Interviewer: What is the target?

Designer: A thioredoxin domain-containing protein from the fungus Coemansia, possibly just one domain of it. The binder is a nanobody. Every structure here, and every gain, loss or tie, is a computed estimate rather than a measurement.

Interviewer: The target sequence is: MPVTQISDLDELRTAIRSNDRVIVNFGAGCCKNCQIMEPIYDKLSNEYSNIVFISVPIDNDEAVVKKYKIEVIPTFKFFEHSVEAGEVTGAIVCALMKGVKMLTAV

The starting nanobody, numbered sequentially, is: QVQLVETGGGSVQAGDSLTLSCAASERTLSTYNMGWYRQVPGKEREPVAALRADNGDTNYADSVEGRFTISRDNAKNTMYLRMSSLKPEDTAVYYCAASPSQFIFGPDAYWGQGTQVTVSS

Co-folded model of the target and the binder:
């Protein structure tokens, strides 16, 4: 599935609650590490159709930053049945892959 | 290797409360990300609660939010799941998990043997 862009906190919370397996990429367009991870994230979204891949731009979005305690971008958060089950801070491909594998293990 | 033992399961009636315990064999439980999941036979596992080691943050599945509370007692090396306002839909085997990595229910996690919770209407 294509990556879903969400910028509204209520929309994001709804997406996490409505789907069994969700990954959220918190980042910004001007962020070089985010740009490095973008094609990898896009490729994963097409490979794993049972996971909803979301991207959230956090530029000047104090509400999202406070709610999810984002200190570093990119930050990837992993949700299973609305429970935050994992987090990767920074542009670490092998950690992102490990998190995807966690969500596909049933 | 960490060994986890769940206790506290049993049969109760709808509306009752029950507290599950998860005792760990190693005294480093405070450095592990912890969680509970449950499974009804023939169904997919369902995570219910998680607790982050680094900041103590908790989060819950929508189906249990406001009714269940995860906590830990580092001195006793034990994690708890307090379940209140129990419903028949909460009937399942409950497993605790502890992970040295940022992925609580991932392949590096240690799992208990499970404890049965049965809620009658």
């Amino acid at each position: 599935m294509p990556v879903t862009q969400i910028s509204d906190l209520d929309e994001l919370r709804t997406a996490i609650r409505s789907n069994d397996r969700v990954i959220v990429n918190f980042g910004a367009g001007c962020c070089k590490n985010c740009q490095i991870m973008e094609p990898i994230y896009d490729k994963l979204s097409n490979e794993y159709s049972n996971i909803v891949f979301i991207s959230v731009p956090i530029d000047n979005d104090e509400a999202v930053v406070k709610k999810y305690k984002i200190e570093v971008i990119p930050t990837f958060k992993f949700f299973e049945h609305s429970v935050e089950a994992g987090e990767v801070t920074g542009a670490i491909v092998c950690a992102l892959m490990k998190g995807v594998k966690m969500l596909t293990a049933v | 290797q960490v060994q986890l033992v769940e206790t506290g399961g049993g049969s109760v009636q709808a509306g009752d409360s029950l507290t599950l315990s998860c005792a760990a064999s190693e005294r480093t439980l405070s450095t592990y990300n912890m969680g509970w999941y449950r499974q009804v036979p023939g169904k997919e596992r369902e995570p219910v609660a998680a607790l982050r080691a680094d900041n103590g943050d908790t989060n819950y599945a929508d189906s249990v939010e406001g009714r269940f509370t995860i906590s830990r007692d580092n001195a006793k090396n034990t994690m708890y799941l307090r379940m209140s306002s129990l419903k028949p839909e909460d009937t399942a085997v409950y497993y605790c998990a502890a992970s040295p990595s940022q992925f609580i229910f991932g392949p590096d996690a240690y799992w208990g043997q499970g404890t049965q919770v049965t809620v009658s209407s």

Where is the site?

Designer: It spans a target strand from Val83 to Val88 and a helix bearing Lys98, Gly99 and Met102. The target's Glu80, Glu84 and Glu87 supply negative charge. The nanobody approaches with CDR2, CDR3 and part of its framework.

Interviewer: The binder's Ala50, in CDR2, grazes target Val83 and Glu84, while Gly106, in CDR3, grazes Met102. Should I prioritize Ala50Glu with Gly106Met?

Designer: No, predicted binding falls sharply. No reliable pose emerges, so contacts cannot explain the loss.

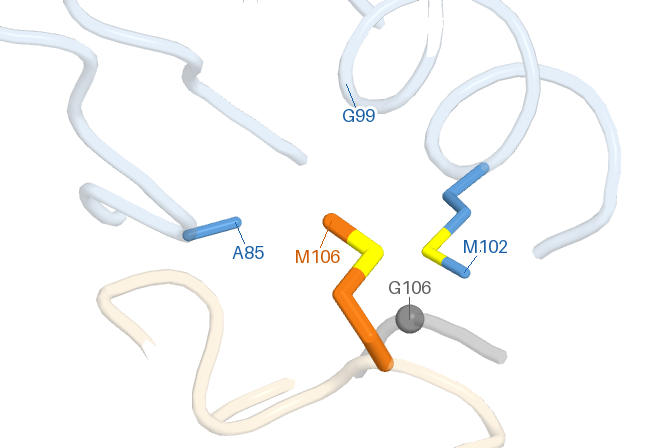
Gly106Met, with the old side chain gray, the new one orange, and target Ala85, Gly99 and Met102 blue. Only one of the repeated predictions is pictured each time, with dashes for its possible hydrogen bonds; the text goes by what most predictions agree on, which may be fewer bonds.

Interviewer: The binder's Arg52, in CDR2, forms salt bridges with target Glu84 and Glu87 but lies near Lys77. True or false: Arg52Asn with Ala50Ser would outperform the starting design.

Designer: False, it is predicted to underperform. Ser50 hydrogen-bonds to the backbone of target Glu84, but Asn52 only brushes the glutamates. The salt bridges probably go without adequate replacement.

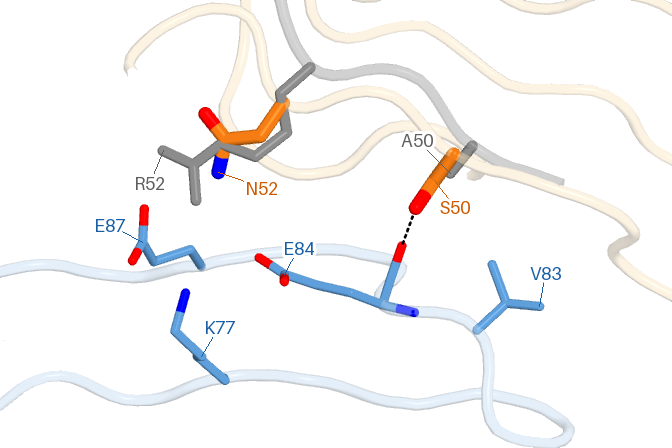
Arg52Asn and Ala50Ser beside target Lys77, Val83, Glu84 and Glu87.

Interviewer: The binder's Ile104, in CDR3, rests on target Ala85 and shares a backbone hydrogen bond with it. Does Ile104Val with Ala50Leu make the binder stick better?

Designer: Yes, modelled binding improves, making this the best design so far. Val104 keeps the backbone bond, Leu50 packs against target Val83 and Ala85, and framework Tyr37 gains a hydrogen bond to target Glu80. The added nonpolar packing may help, but neither substitution is tested alone.

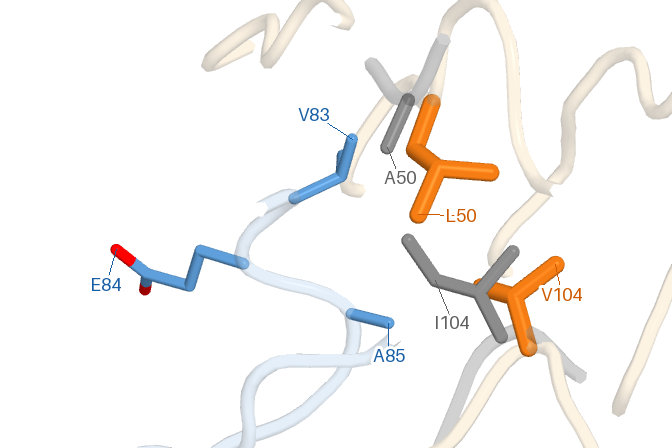
Ala50Leu and Ile104Val beside target Val83, Glu84 and Ala85.

Interviewer: With Leu50 now on target Val83 and Ala85, and Gly106 still skimming Met102, is Leu50Met with Gly106Phe harmful or helpful?

Designer: Very harmful, by prediction. Phe106 reaches target Met102 and Leu103, but Met50 shifts onto Glu84, and framework contacts with target Glu80 and His81 are lost. Bulk at 106 may disturb how the nanobody sits.

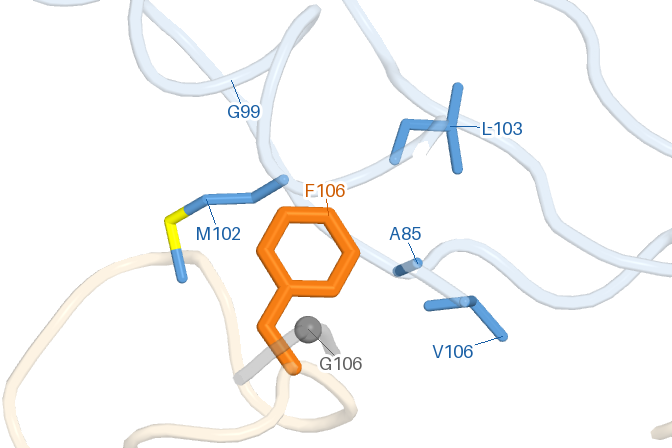
Gly106Phe beside target Ala85, Met102, Leu103 and Val106.

Interviewer: The binder's Arg52 pairs with target Glu87, near Lys77. Phe105, in CDR3, lies against target Phe78, Ala85, Met102, Leu103 and Val106. Should I prioritize Arg52Phe with Phe105Arg?

Designer: Yes, predicted binding rises, and both are carried forward. Phe52 lies on target Ala85 and Gly86. Arg105 forms a salt bridge with Glu80, touches Met102 and hydrogen-bonds to the Ala105 backbone. Plausibly the ring suits those small strand residues and the charge suits Glu80, although Val104 loses its backbone bond.

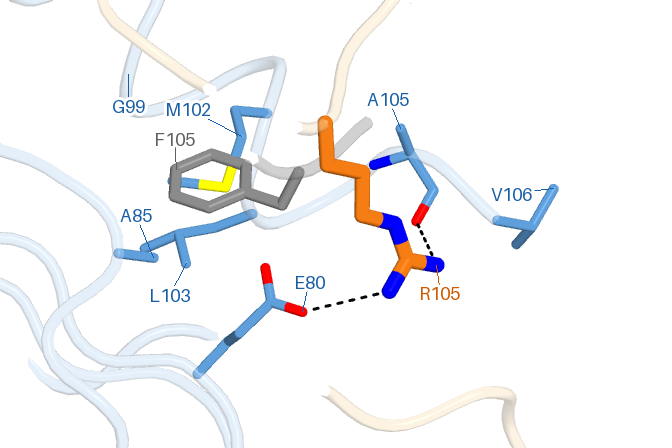
Phe105Arg beside target Glu80, Met102 and Ala105.

Interviewer: The binder's Leu50 and Phe52 now cover target Val83, Ala85 and Gly86. True or false: Leu50Val with Phe52His would outperform the best design so far.

Designer: False, it is expected to do far worse. Val50 retains only target Val83, while His52 moves to Glu84 and bonds to its backbone. A smaller, more polar ring may cover the strand less well.

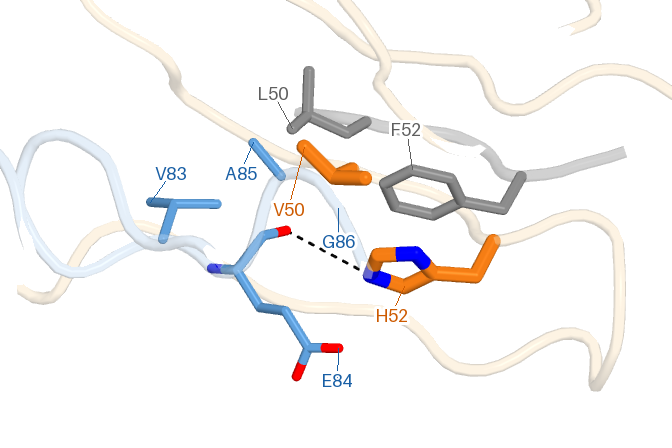
Phe52His and Leu50Val beside target Val83, Glu84, Ala85 and Gly86.

Interviewer: The binder's Phe103, in CDR3, nestles among target Phe78, Gly86, Lys98, Gly99 and Met102. Gly106 skims Met102 and Ala105. Does Phe103Tyr with Gly106Arg improve binding?

Designer: No, computed binding is much worse. Arg106 reaches target Glu80, but Tyr103 leaves the pocket for Ala95. The hydroxyl may fit poorly there, or the arginine may displace the loop.

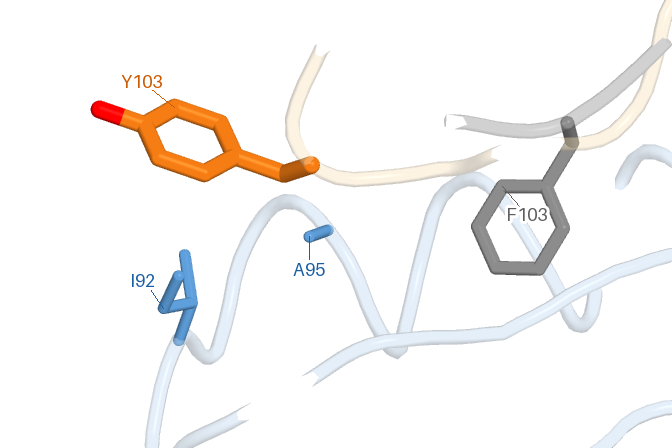
Phe103Tyr, with the old binder laid onto the new pose, beside target Ile92 and Ala95.

Interviewer: Phe103 fills that pocket, and the binder's Arg105 pairs with target Glu80. Is Phe103Leu with Arg105Val harmful or helpful?

Designer: Strongly harmful in the prediction. Leu103 only brushes target Ala85, Gly86 and Glu87, and Val105 hardly reaches Glu80. Losing pocket packing and a salt bridge together is the likely cause.

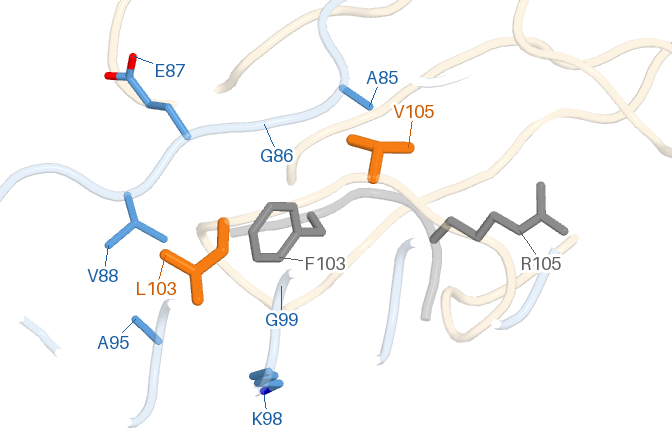
Phe103Leu and Arg105Val beside target Ala85, Gly86, Glu87 and Gly99.

Interviewer: Should I prioritize Phe52Glu with Phe103Trp, replacing the binder's rings on the strand and in the pocket?

Designer: No, predicted binding falls. Trp103 keeps much of the pocket, including target Phe78, Gly99 and Met102. Glu52, however, gives up the strand packing and sits near target Glu84, where repulsion may contribute.

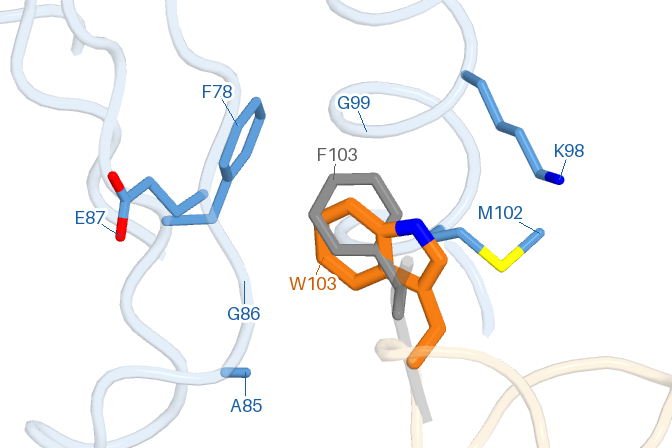
Phe103Trp beside target Phe78, Gly86, Gly99 and Met102.

Interviewer: The binder's Asn59, in CDR2, hydrogen-bonds to the backbone of target Glu84, and Gly106 still skims the helix end. True or false: Asn59Leu with Gly106Arg would outperform the best design so far.

Designer: False, it is predicted to fall far behind, with no trustworthy pose to interpret. Every variant replacing Gly106 has fared badly, which suggests a need for little bulk or a flexible backbone, though each carries another substitution.

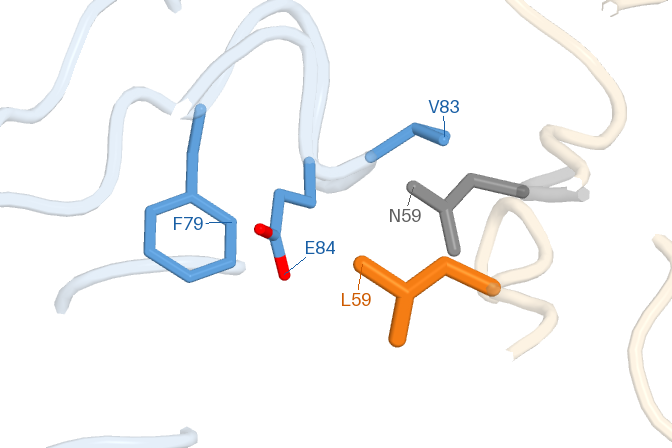
Asn59Leu beside target Phe79, Val83 and Glu84.

Interviewer: With the binder's Phe52 on target Ala85 and Gly86, and Asn59 bonded to Glu84, does Phe52Tyr with Asn59Glu tighten binding?

Designer: No, modelled binding is much weaker. Tyr52 gains hydrogen bonds to the strand's backbone, but Glu59 presses against target Glu84. The like charges may outweigh those bonds.

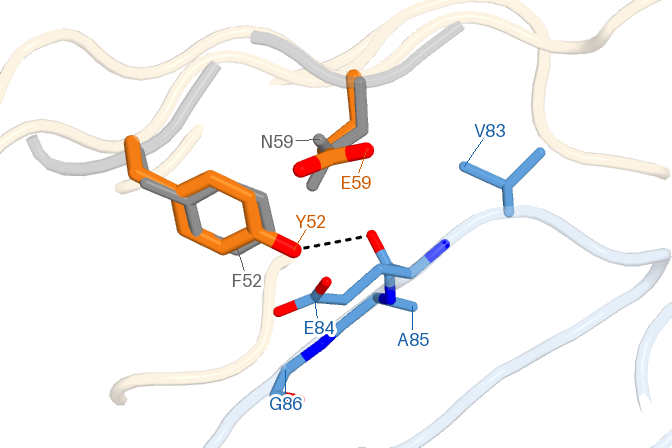
Phe52Tyr and Asn59Glu beside target Val83, Glu84, Ala85 and Gly86.

Interviewer: Is Leu50Ala with Asn59Lys harmful or helpful? The binder's Leu50 still touches target Val83 and Ala85, and Asn59 the Glu84 backbone.

Designer: Helpful, by prediction, and this becomes the best design so far. Lys59 forms a salt bridge with target Glu84, while Ala50 just grazes it. The binder's Asp57 regains its pairing with target Lys69, and Phe103 reaches Val88 again. Charge matching probably helps, and leucine at 50 appears dispensable.

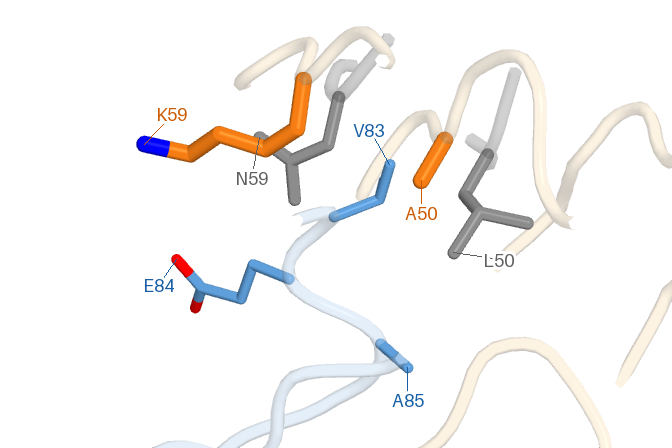
Asn59Lys and Leu50Ala beside target Val83, Glu84 and Ala85.

Interviewer: The binder's Asp57, in CDR2, pairs with target Lys69, and Phe103 occupies the pocket. Should I prioritize Asp57Gln with Phe103Ile?

Designer: No, predicted binding drops steeply. The pose is too uncertain to read, though the variant removes both a paired charge and the pocket's ring.

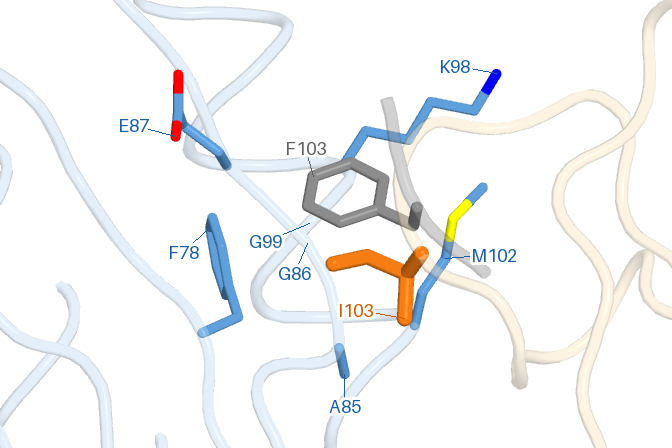
Phe103Ile beside target Phe78, Gly86, Gly99 and Met102.

Interviewer: The binder's Lys59 pairs with target Glu84, and Ser101, in CDR3, skims Lys98. True or false: Lys59Leu with Ser101Thr would outperform the best design so far.

Designer: False, it is computed to do far worse. The pose shifts, and Thr101 has no lasting contact. Leu59 touches target Glu84 but cannot balance its charge, which may explain part of the loss.

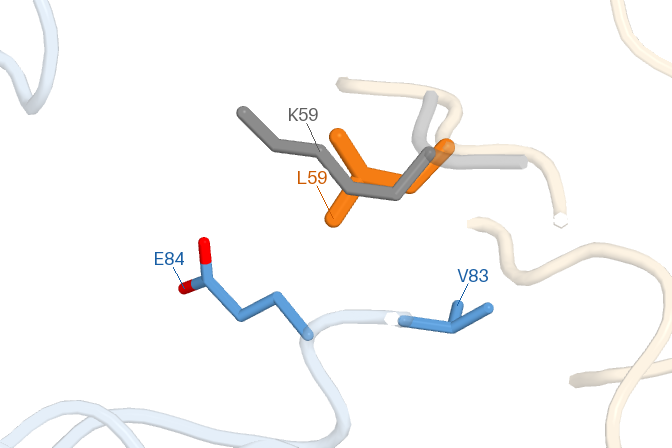
Lys59Leu beside target Val83 and Glu84.

Interviewer: With the binder's Ala50 grazing target Glu84 and Phe103 in the pocket, does Ala50Lys with Phe103Ile make it stick better?

Designer: No, predicted binding is much worse. Lys50 bonds to the backbone of target Ala85, and Ile103 still reaches Phe78, Gly99 and Met102. But the binder's Val104 loses Ala85, and Asp57 loses Lys69. Either substitution may unsettle the fit along the strand.

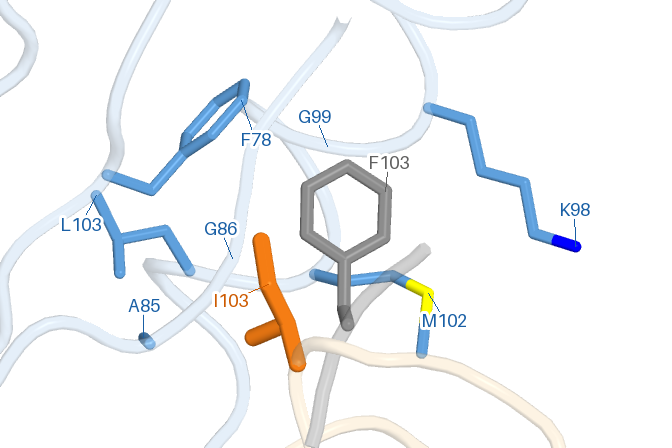
Phe103Ile beside target Phe78, Ala85, Gly99, Met102 and Leu103.

Interviewer: The binder's Tyr32, in CDR1, has no stable target contact, while Phe52 covers target Glu84, Ala85 and Gly86. Is Tyr32Leu with Phe52Arg harmful or helpful?

Designer: Very harmful, in the model. Leu32 also stays clear of the target. Arg52 recovers its salt bridge with target Glu87 but sits near Lys77, and the binder's Phe103 and Val104 lose some packing. The ring probably serves better at 52, though Tyr32 could matter indirectly.

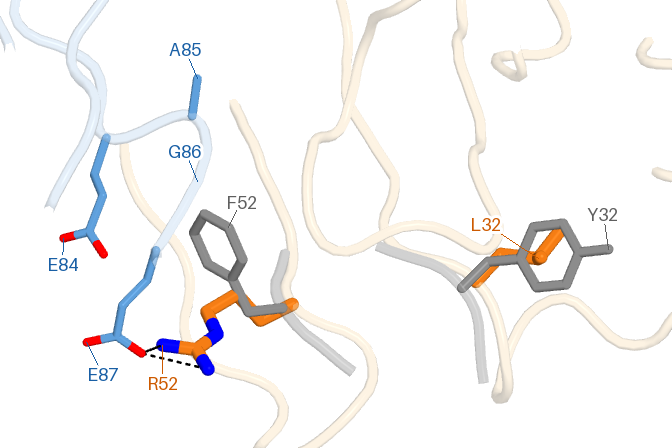
Phe52Arg and Tyr32Leu beside target Glu84, Ala85, Gly86 and Glu87.

Interviewer: Which design is best overall?

Designer: The one carrying Arg52Phe, Asn59Lys, Ile104Val and Phe105Arg, with position 50 back to alanine. It is predicted to bind far better than the start, with a confidently modelled interface.

Its sequence is: QVQLVETGGGSVQAGDSLTLSCAASERTLSTYNMGWYRQVPGKEREPVAALFADNGDTKYADSVEGRFTISRDNAKNTMYLRMSSLKPEDTAVYYCAASPSQFVRGPDAYWGQGTQVTVSS

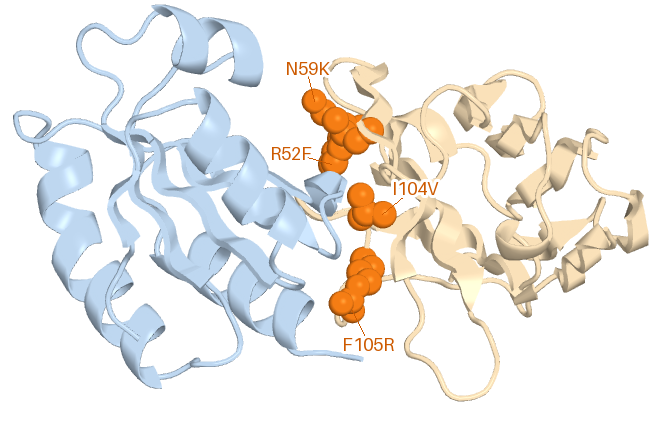
The whole final complex, with the target pale blue, the binder pale orange, and side chains that differ from the start as orange spheres.

Interviewer: What does this target want from a binder?

Designer: The predictions favor phenylalanine at binder position 103, between the target's strand and helix, and another at 52, lying over target Ala85 and Gly86. Val104 adds a backbone bond to Ala85. Around that core they favor matched charges: Lys59 with target Glu84, Arg105 with target Glu80, and Asp57 with target Lys69. Framework Tyr37, Glu44 and Pro47 support the edge, and position 50 accommodates alanine or leucine.

They disfavor acidic side chains near target Glu84, replacing either phenylalanine, and enlarging Gly106. Because the substitutions come in pairs, these preferences remain inferences.